Target, methylthioribose kinase from Bacillaceae: MIQRFILLGEGYTDLYELFEIARTNQRRLLRLVQLDTVISGQKKSSLVVILQPAEPGKLMPLYLSLEGVYPPEEKETERYQLFEQLSHELDAPIHRLEVKPSADFNELELYFQYVIGVLRLNRFIPPLQ

Starting antibody Fv: VH: QVQLQESGPGLVKPSETLSLTCTVSGFSVSDALLHWVRQAPGKGLEWLGVISPSRSTHYNTPFTSRLTISVDTSKNQFSLKLSSVTAADTAVYYCARGQNGGFDHWGQGTLVTVSS VL: EIVLTQSPDFQSVTPKEKVTITCRASQSVSSALHWYQQKPDQSPKLLIKHASELESGIPSRFSGSGSGTDFTLTINSLEAEDAATYYCQQRWSYLRTFGQGTKLEIK

Computed backbone of the complex, before any changes:
């Protein structure tokens, strides 16, 4: 089983694409994750939709909206309200984690490896093997 | 072994507040969306509302002014309060866990009778 | 509000027969429809999720079909233990609604 981030868009991802992935693939939906971090000096959250593999032993995709949203503690926004509505619609709770800023990493792939490790430690995704 | 169990008074006087607690085991109330559903004797199922781990709530339209759902994470419980009850609120009340939009686990239900 | 209308309201059925229960939604709910079984004096039990996905532990004689506004629950060889009331429930809106129920009795 391969666990891999799939970054939505070229860093300018609309959250509607992420939410559409969750809705259209809800039978495979494993987890909704909110990664609380710092983006461009501001407290923001990246959002992740994690799906079970389509077939056993295949890819476990982690769809990522890196630019994400303001968490409700920072600012009340329509974008976060839409994420909460998705959670209620699917009866899928939002799981929150604090993570280091992506800017702390020289390459995005190193950031992804770091975040996958954090997700495994918190049991949000299964361990390798 | 996911379990939900309702508890509270079986008899409530008209105009008073109906108060129920659902005790949850086998999972944390912080890990699921939690629902209340009721069923009047001989009638169908009626969804009352939901609470999320963030404590965000949604209530069925007829109940928005009378219903409060709350959660107590330290006791692994969530609760229902329905104010200003009448005989029309006599029902079996169920708590349920939501999973992928469906209710995959239910409590056994508790009958609440509204009578003077 | 999305209204779900089940048919029939009541049916007396013979063991081993095929039984069909319908649920019609007042607007499209795509595949966001679930079926529950409630036996006398018991809590409801999830049978079918997402219109056609059999819940774990449910006998294979149960099946669901449909999309949009028209849905069907089928019991392919009715057993005596299937005497119950059956409810459809939509989750297209987070304001959940149930159908009025279909009561099956065994003859």
């Amino acid at each position: 089983m391969i666990q891999r981030f799939i970054l939505l868009g070229e860093g300018y991802t609309d959250l509607y694409e992420l939410f559409e992935i969750a809705r259209t693939n809800q039978r495979r939906l494993l987890r909704l994750v909110q990664l609380d971090t710092v983006i461009s000096g501001q407290k923001k959250s990246s959002l992740v939709v994690i799906l079970q593999p389509a077939e056993p032993g295949k890819l476990m995709p982690l769809y990522l909206s890196l630019e994400g949203v303001y968490p409700p503690e920072e600012k009340e926004t329509e974008r976060y309200q839409l994420f909460e509505q998705l959670s209620h619609e699917l009866d899928a709770p939002i799981h929150r984690l604090e993570v280091k800023p992506s800017a702390d990493f020289n390459e995005l792939e190193l950031y992804f490896q770091y975040v996958i490790g954090v997700l495994r430690l918190n049991r949000f995704i299964p361990p390798l093997q | 072994q996911v379990q939900l169990q309702e508890s509270g008074p079986g008899l409530v006087k008209p105009s008073e507040t109906l108060s129920l607690t659902c005790t949850v085991s086998g999972f944390s109330v912080s890990d699921a969306l939690l629902h209340w559903v009721r069923q009047a004797p001989g009638k169908g199922l009626e969804w009352l509302g939901v609470i999320s781990p963030s404590r965000s709530t949604h209530y069925n339209t007829p109940f928005t002014s009378r219903l409060t759902i709350s959660v107590d994470t330290s006791k692994n419980q969530f609760s229902l309060k329905l104010s200003s009850v009448t005989a029309a609120d006599t029902a079996v009340y169920y708590c349920a866990r939501g999973q992928n939009g469906g209710f995959d686990h239910w409590g056994q239900g508790t009958l609440v009778t509204v009578s003077s | 509000e999305i209204v779900l209308t089940q048919s029939p309201d009541f049916q007396s059925v013979t063991p081993k027969e095929k039984v069909t229960i319908t649920c019609r939604a007042s607007q499209s709910v795509s595949s966001a429809l679930h079926w529950y079984q409630q036996k006398p004096d018991q809590s409801p039990k999830l049978l079918i999720k997402h219109a056609s996905e059999l819940e774990s532990g449910i006998p294979s004689r149960f099946s669901g079909s449909g999309s949009g506004t028209d849905f069907t629950l089928t019991i392919n060889s009715l057993e005596a233990e299937d005497a119950a009331t059956y409810y459809c429930q939509q989750r297209w809106s987070y304001l959940r609604t149930f159908g009025q129920g279909t009561k099956l009795e065994i003859k």

The site centred on the end of a target helix (E84 to L90) and the loop after it (D91 to P93), with Q26 and R27 on another helix. In the starting design, heavy-chain L33 lay across the helix-loop junction, while heavy-chain H35 hydrogen-bonded to target D91 and light-chain R96 formed a salt bridge with it. The light chain also reached target Q26, R27 and Q85. Numbering runs sequentially along each chain and follows no antibody scheme. All structures and effects on binding here were computed estimates, and none was measured.

The first variant applied heavy-chain H58R + G102K to the starting design, the initial baseline. H58 had rested against target H88 and hydrogen-bonded to it, and G102 had grazed target D91. Predicted affinity rose sharply, and both swaps entered the baseline. R58 stayed against target H88 without the hydrogen bond, and K102 remained peripheral. The backbones of heavy-chain S56 and Q99 gained bonds to target H88 and D91 respectively, and light-chain R91 met target E89, although heavy-chain S52 eased away from H88. The benefit may have come from this broader settling, but neither swap was tested alone.

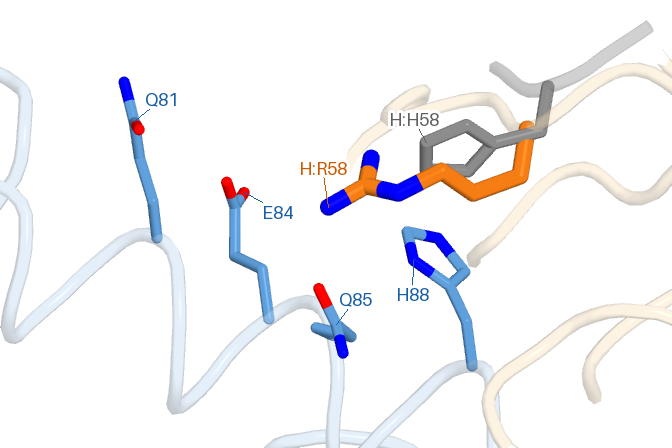
Heavy-chain H58R beside target Q81, E84, Q85 and H88, with the old side chain gray, the new one orange and the target residues blue. Only one of the repeated predictions is pictured each time, with dashes for its possible hydrogen bonds; some don't hold up in repeat predictions, and the text doesn't count them.

Next came heavy-chain L33V + S56I + R58K. L33 had covered target H88, D91, A92 and P93, while S56 and R58 both contacted H88. The variant ranked far worse than the baseline and could not be placed reliably on the target. Valine may have been too short to span the junction, though the other swaps could also have disturbed the hold on target H88.

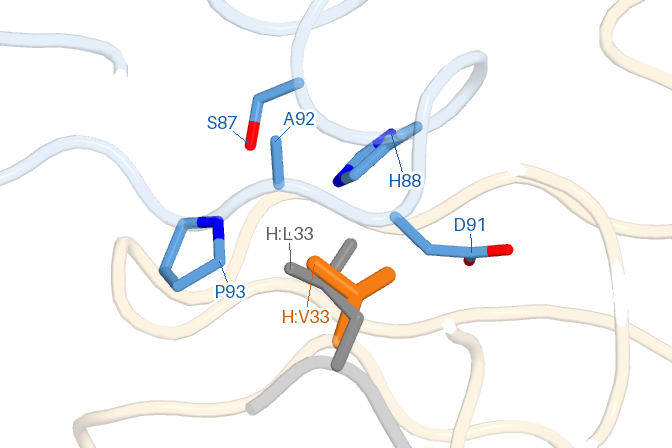
Heavy-chain L33V with target S87, H88, D91, A92 and P93.

Heavy-chain S56H + light-chain R96Q altered both chains. The S56 backbone had bonded to target H88, and R96 had combined its salt bridge to target D91 with hydrogen bonds to the backbone of H88 and E89. Predicted affinity fell steeply, leaving no trustworthy pose. Glutamine lacks arginine's positive charge, which suits both an aspartate and the exposed carbonyls at a helix end, so that loss was a plausible cause.

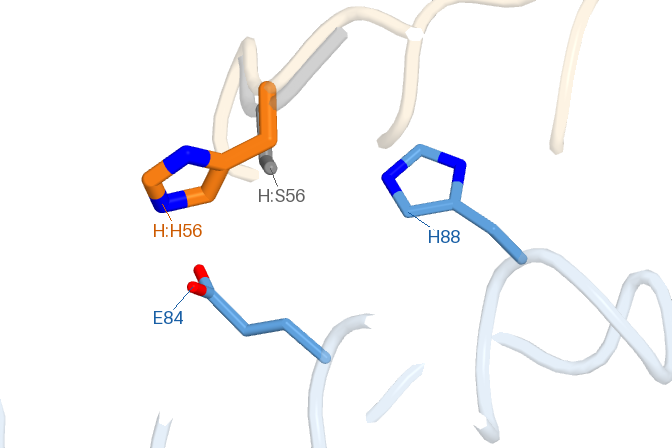
Heavy-chain S56H near target E84 and H88.

In heavy-chain D31N + S52E, the old residues had only brushed the target, D31 at P93 and S52 at H88. This pair ranked far worse, and its binding geometry was uncertain. Such faint contacts did not explain the result, although a new glutamate near target E84 might have been repelled.

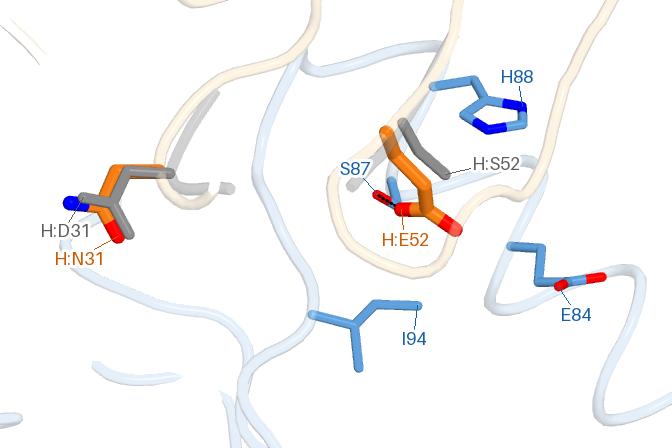
Heavy-chain S52E and D31N with target E84, S87, H88 and I94.

Another variant combined heavy-chain R58Y + N100K + light-chain E53T. R58 had leaned on target H88, N100 had shared a backbone-to-backbone hydrogen bond with target L90, and E53 had made a salt bridge to target R27. The result was a large fall in predicted affinity, with no dependable complex. Removing an acid while adding a lysine near target R27 may have spoiled the local charge balance.

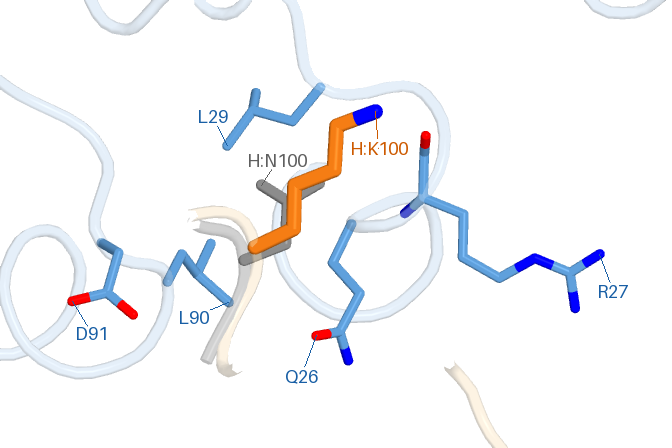
Heavy-chain N100K, overlaid on the baseline pose, with target Q26, R27, L29, L90 and D91.

Heavy-chain H35N + S56H + G98R followed. H35 had hydrogen-bonded to target D91, G98 had sat just within reach of it, and S56 had bonded to target H88. The variant ranked far below the baseline, and no convincing pose emerged. The shorter asparagine may have missed target D91, and arginine may have needed more room than the glycine position offered.

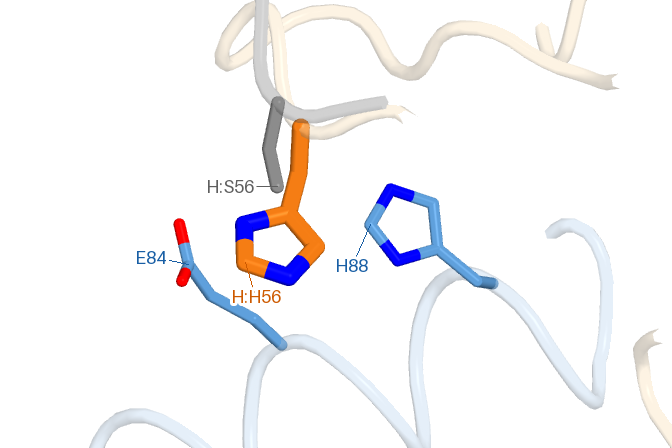
Heavy-chain S56H, overlaid on the baseline pose, with target E84 and H88.

With heavy-chain Q99K + light-chain Y94E, the swaps fell on a glutamine whose backbone bonded to target D91 and a tyrosine lying against target Q85 and H88. Predicted affinity fell. K99 only skimmed target L90 and D91, while E94 contacted target H88 and E89. Heavy-chain V50 and light-chain R91 also lost packing against the helix. Trading an aromatic ring for an acid beside target E89 was probably unfavorable, though the lost backbone bond could have mattered too.

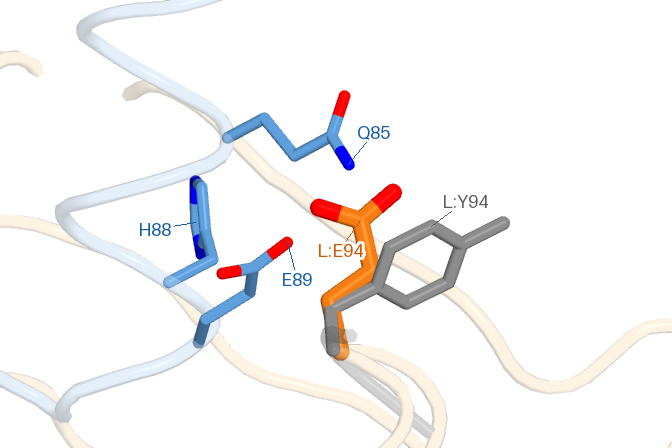
Light-chain Y94E with target Q85, H88 and E89.

Heavy-chain G101L + light-chain R96S changed residues that both engaged target D91, G101 through its backbone and R96 through its charge. The ranking was far worse, and the new contacts could not be read with confidence. Serine presumably could not replace arginine's reach or charge, and leucine may have crowded a loop that ran close to the target.

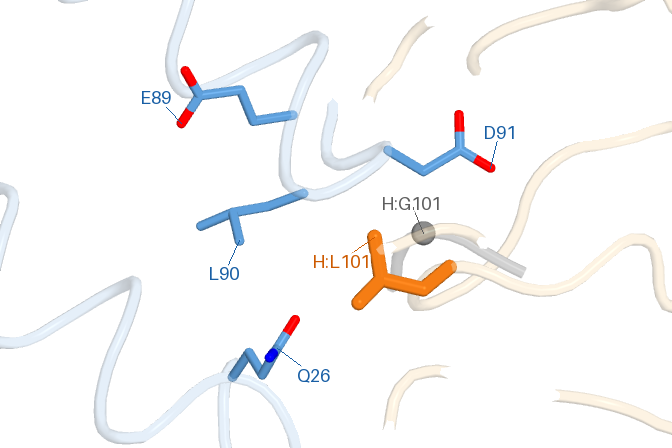
Heavy-chain G101L with target Q26, E89, L90 and D91.

Heavy-chain D31V + G98R replaced residues with marginal contacts, to target P93 and D91 respectively. Predicted affinity dropped a long way, and the Fv had no well-defined placement. Both variants containing G98R had now fared badly, consistent with a shortage of space at that glycine despite the acid nearby. Neither isolated the swap, however.

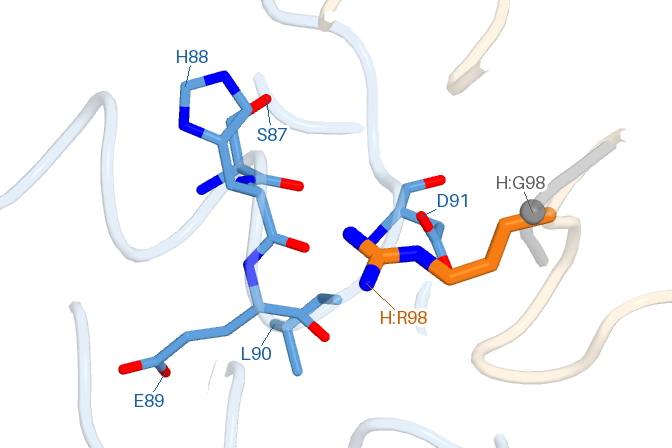
Heavy-chain G98R, overlaid on the baseline pose, with target S87, H88, E89, L90 and D91.

The next combination was heavy-chain N100Y + light-chain Y94N + R96N. N100 had bonded to the backbone of target L90, Y94 had covered target Q85 and H88, and R96 had held the helix end and target D91. It ranked far worse, without a credible pose. The small, neutral asparagines probably gave up both aromatic packing and the salt bridge, obscuring any effect of the new tyrosine.

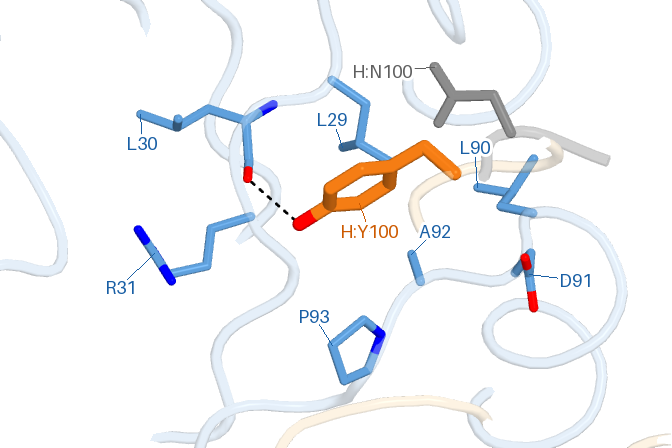
Heavy-chain N100Y with target L29, L30, R31 and L90 to P93.

Heavy-chain Q99D + light-chain H50Y came next. Q99 had made a backbone hydrogen bond to target D91, and H50 had rested on target R27. This variant ranked better and became the baseline. D99 kept the backbone bond and Y50 still lay against target R27, so the contacts offered no clear explanation. Tyrosine's larger ring may have made a better surface for the arginine, but the gain belonged to the pair.

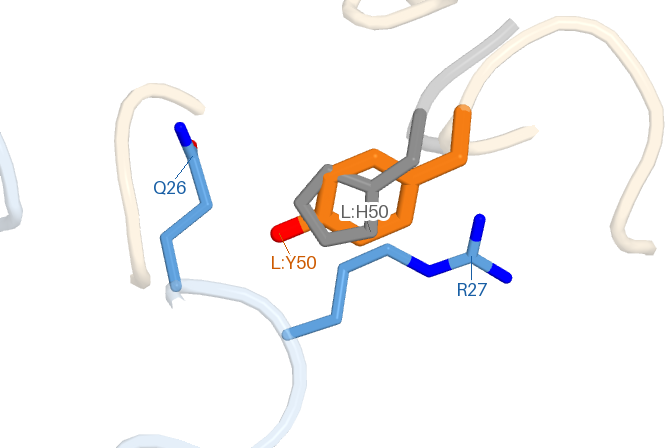
Light-chain H50Y beside target Q26 and R27.

In heavy-chain S56T + T57K + light-chain R96K, S56 had bonded to target H88, T57 had scarcely reached it, and R96 had linked the backbone of target H88 and E89 with D91. Predicted affinity fell far below the new baseline, and the pose was unresolved. Lysine preserved the charge but not arginine's flat, branched array of hydrogen-bond donors. That may have contributed, as may the heavy-chain changes beside target H88.

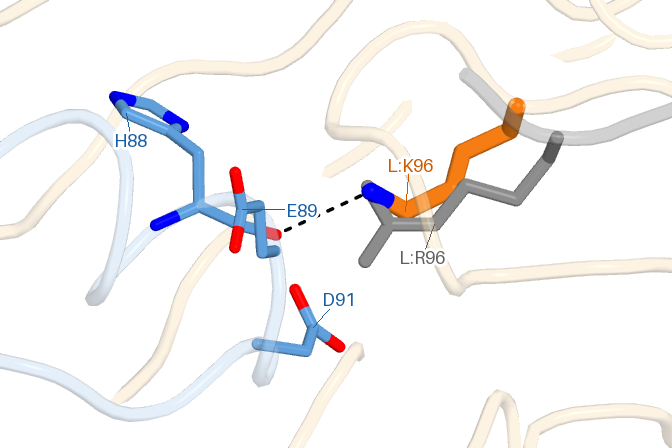
Light-chain R96K with target H88, E89 and D91.

Heavy-chain L33Y + R58Y introduced two tyrosines. L33 had spanned target H88 and D91 to P93, and R58 now lay against target Q85 and H88. The variant ranked far worse and gave no reliable view of the interface. One possibility was that a tyrosine hydroxyl fitted poorly at the junction, and another was that position 58 did not accommodate the new ring.

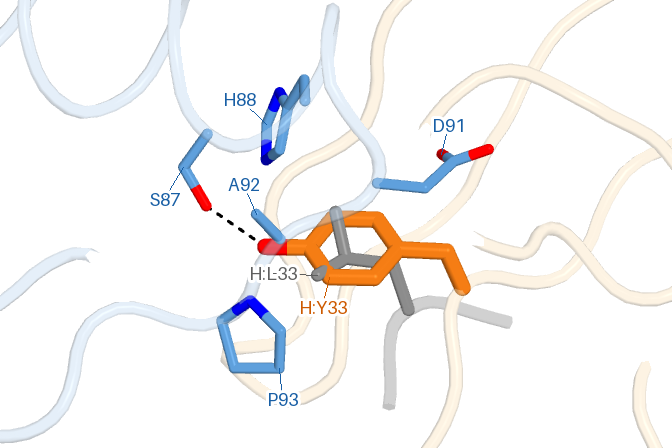
Heavy-chain L33Y with target S87, H88, D91, A92 and P93.

Heavy-chain L33Y + N100G again replaced the leucine over the junction, this time with an asparagine that had hydrogen-bonded to target Q26, L90 and D91 also changed. A steep fall in predicted affinity followed, with the complex left uncertain. The repeat cast suspicion on L33Y, but glycine also removed the side chain that reached the backbone of target Q26 and may have loosened the loop.

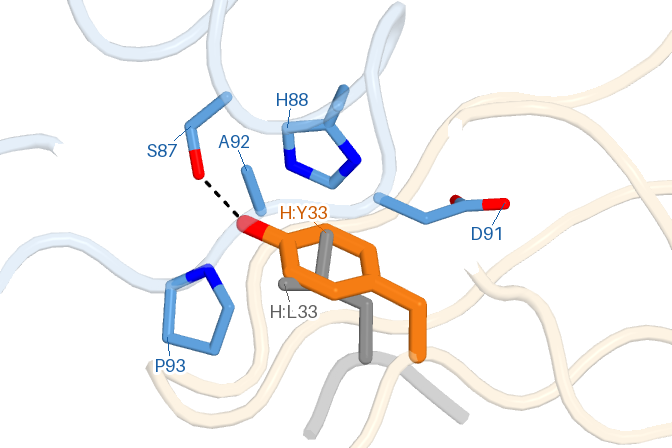
Heavy-chain L33Y amid target S87, H88 and D91 to P93.

Heavy-chain L33F + D99Q + light-chain R91G changed the same leucine and restored the original residue at heavy-chain 99. D99 had bonded through its backbone to target D91, and R91 had hydrogen-bonded to target Q26 and the backbone of E89. Predicted affinity rose, and all three swaps were carried into the baseline. F33 kept the leucine's contacts and added target S87, while Q99 touched the target only lightly. G91 bonded to target Q26 through its backbone, light-chain Y50 gained packing on Q26, and the backbone of light-chain W92 bonded to target R23. A larger nonpolar ring may have filled the junction better while glycine let the light chain settle closer, though their shares could not be separated.

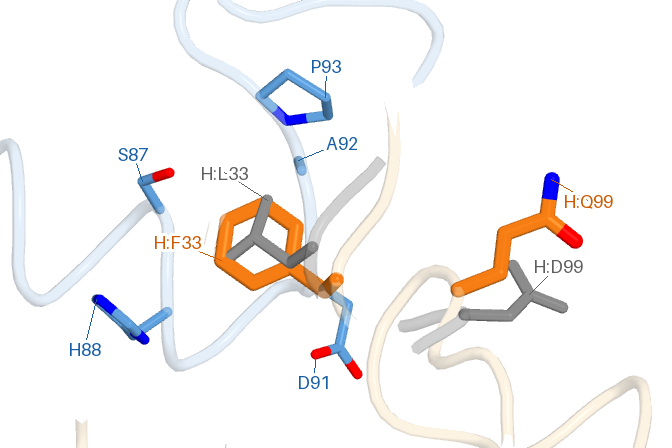
Heavy-chain L33F and D99Q with target S87, H88, D91, A92 and P93.

For heavy-chain S56H + R58K + N100W, the prior contacts were those of S56 and R58 with target H88, and of N100 with the backbone of target Q26 and L90. The variant ranked far worse. H56 moved onto target E84, and K58 stayed on H88. W100 kept the backbone bond to target L90 and lay against L29, D91 and A92, but lost the bond to Q26. The light-chain backbone bonds to target Q26 and R23 also disappeared. The added packing, and a new bond from heavy-chain G101 to target L90, apparently did not repay these losses.

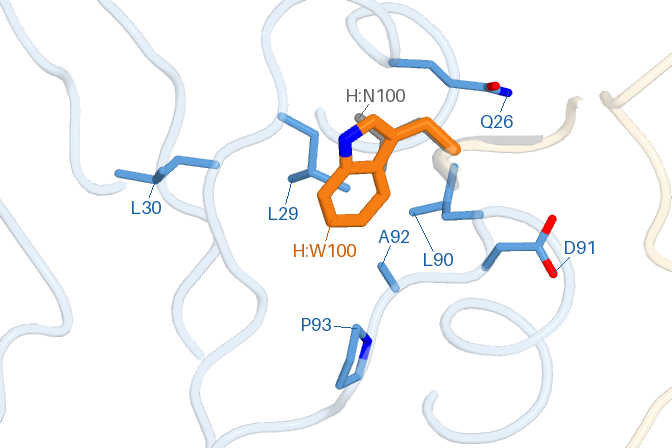
Heavy-chain N100W with target Q26, L29, L30 and L90 to P93.

Light-chain W92Y + Y94S + R96K altered a single loop. W92 had contacted target R23 and T24, Y94 had lain along target Q85, H88 and E89, and R96 had held the helix end and target D91. Predicted affinity fell, and the baseline stood. Y92 left target R23 and T24 and only grazed E89. S94 hydrogen-bonded to target Q85 while still touching H88 and E89, and K96 reproduced the arginine's contacts. Reduced aromatic surface was a likely cost, one that new contacts elsewhere with target Q85, L90 and R27 seemingly did not offset.

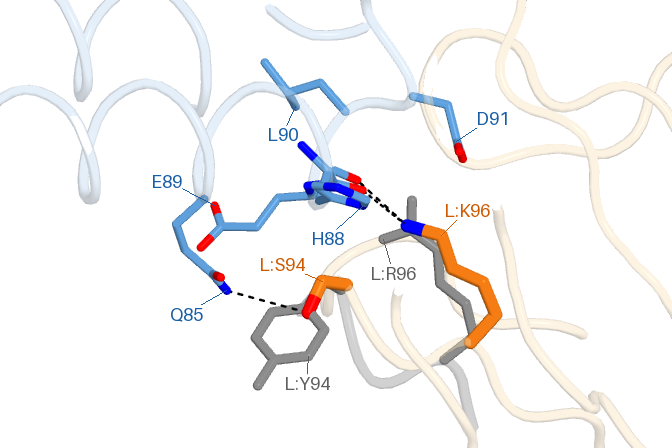
Light-chain R96K and Y94S with target Q85, H88, E89, L90 and D91.

The best design overall carried heavy-chain L33F + H58R + G102K + light-chain H50Y + R91G. It ranked far better than the start, and its interface was predicted with confidence.

Final Fv: VH: QVQLQESGPGLVKPSETLSLTCTVSGFSVSDAFLHWVRQAPGKGLEWLGVISPSRSTRYNTPFTSRLTISVDTSKNQFSLKLSSVTAADTAVYYCARGQNGKFDHWGQGTLVTVSS VL: EIVLTQSPDFQSVTPKEKVTITCRASQSVSSALHWYQQKPDQSPKLLIKYASELESGIPSRFSGSGSGTDFTLTINSLEAEDAATYYCQQGWSYLRTFGQGTKLEIK

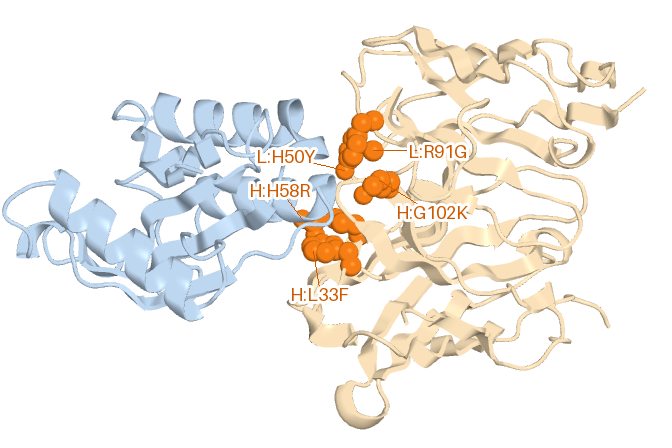
The whole final complex, with the target pale blue, the binder pale orange and side chains that differ from the start as orange spheres.

Taken together, the predictions favored a polar grip on target D91 and the preceding helix end, supplied by light-chain R96, heavy-chain H35 and the backbone of heavy-chain N100 and G101. Beside it they favored a nonpolar side chain at heavy-chain 33, phenylalanine in the best design, with heavy-chain S56 and R58 against target H88. On the light chain they favored aromatics at 50, 92 and 94 over the target helices, an acid at 53 facing target R27, and glycine at 91.

They disfavored every variant that replaced light-chain R96, heavy-chain N100 or heavy-chain S56, added bulk at heavy-chain G98 or G101, or put valine or tyrosine at heavy-chain 33. Glutamate at heavy-chain 52 or light-chain 94, near the target's acidic helix, also accompanied lower predicted affinity. Because swaps were always made in groups, these preferences were firmer for the combinations than for any single residue.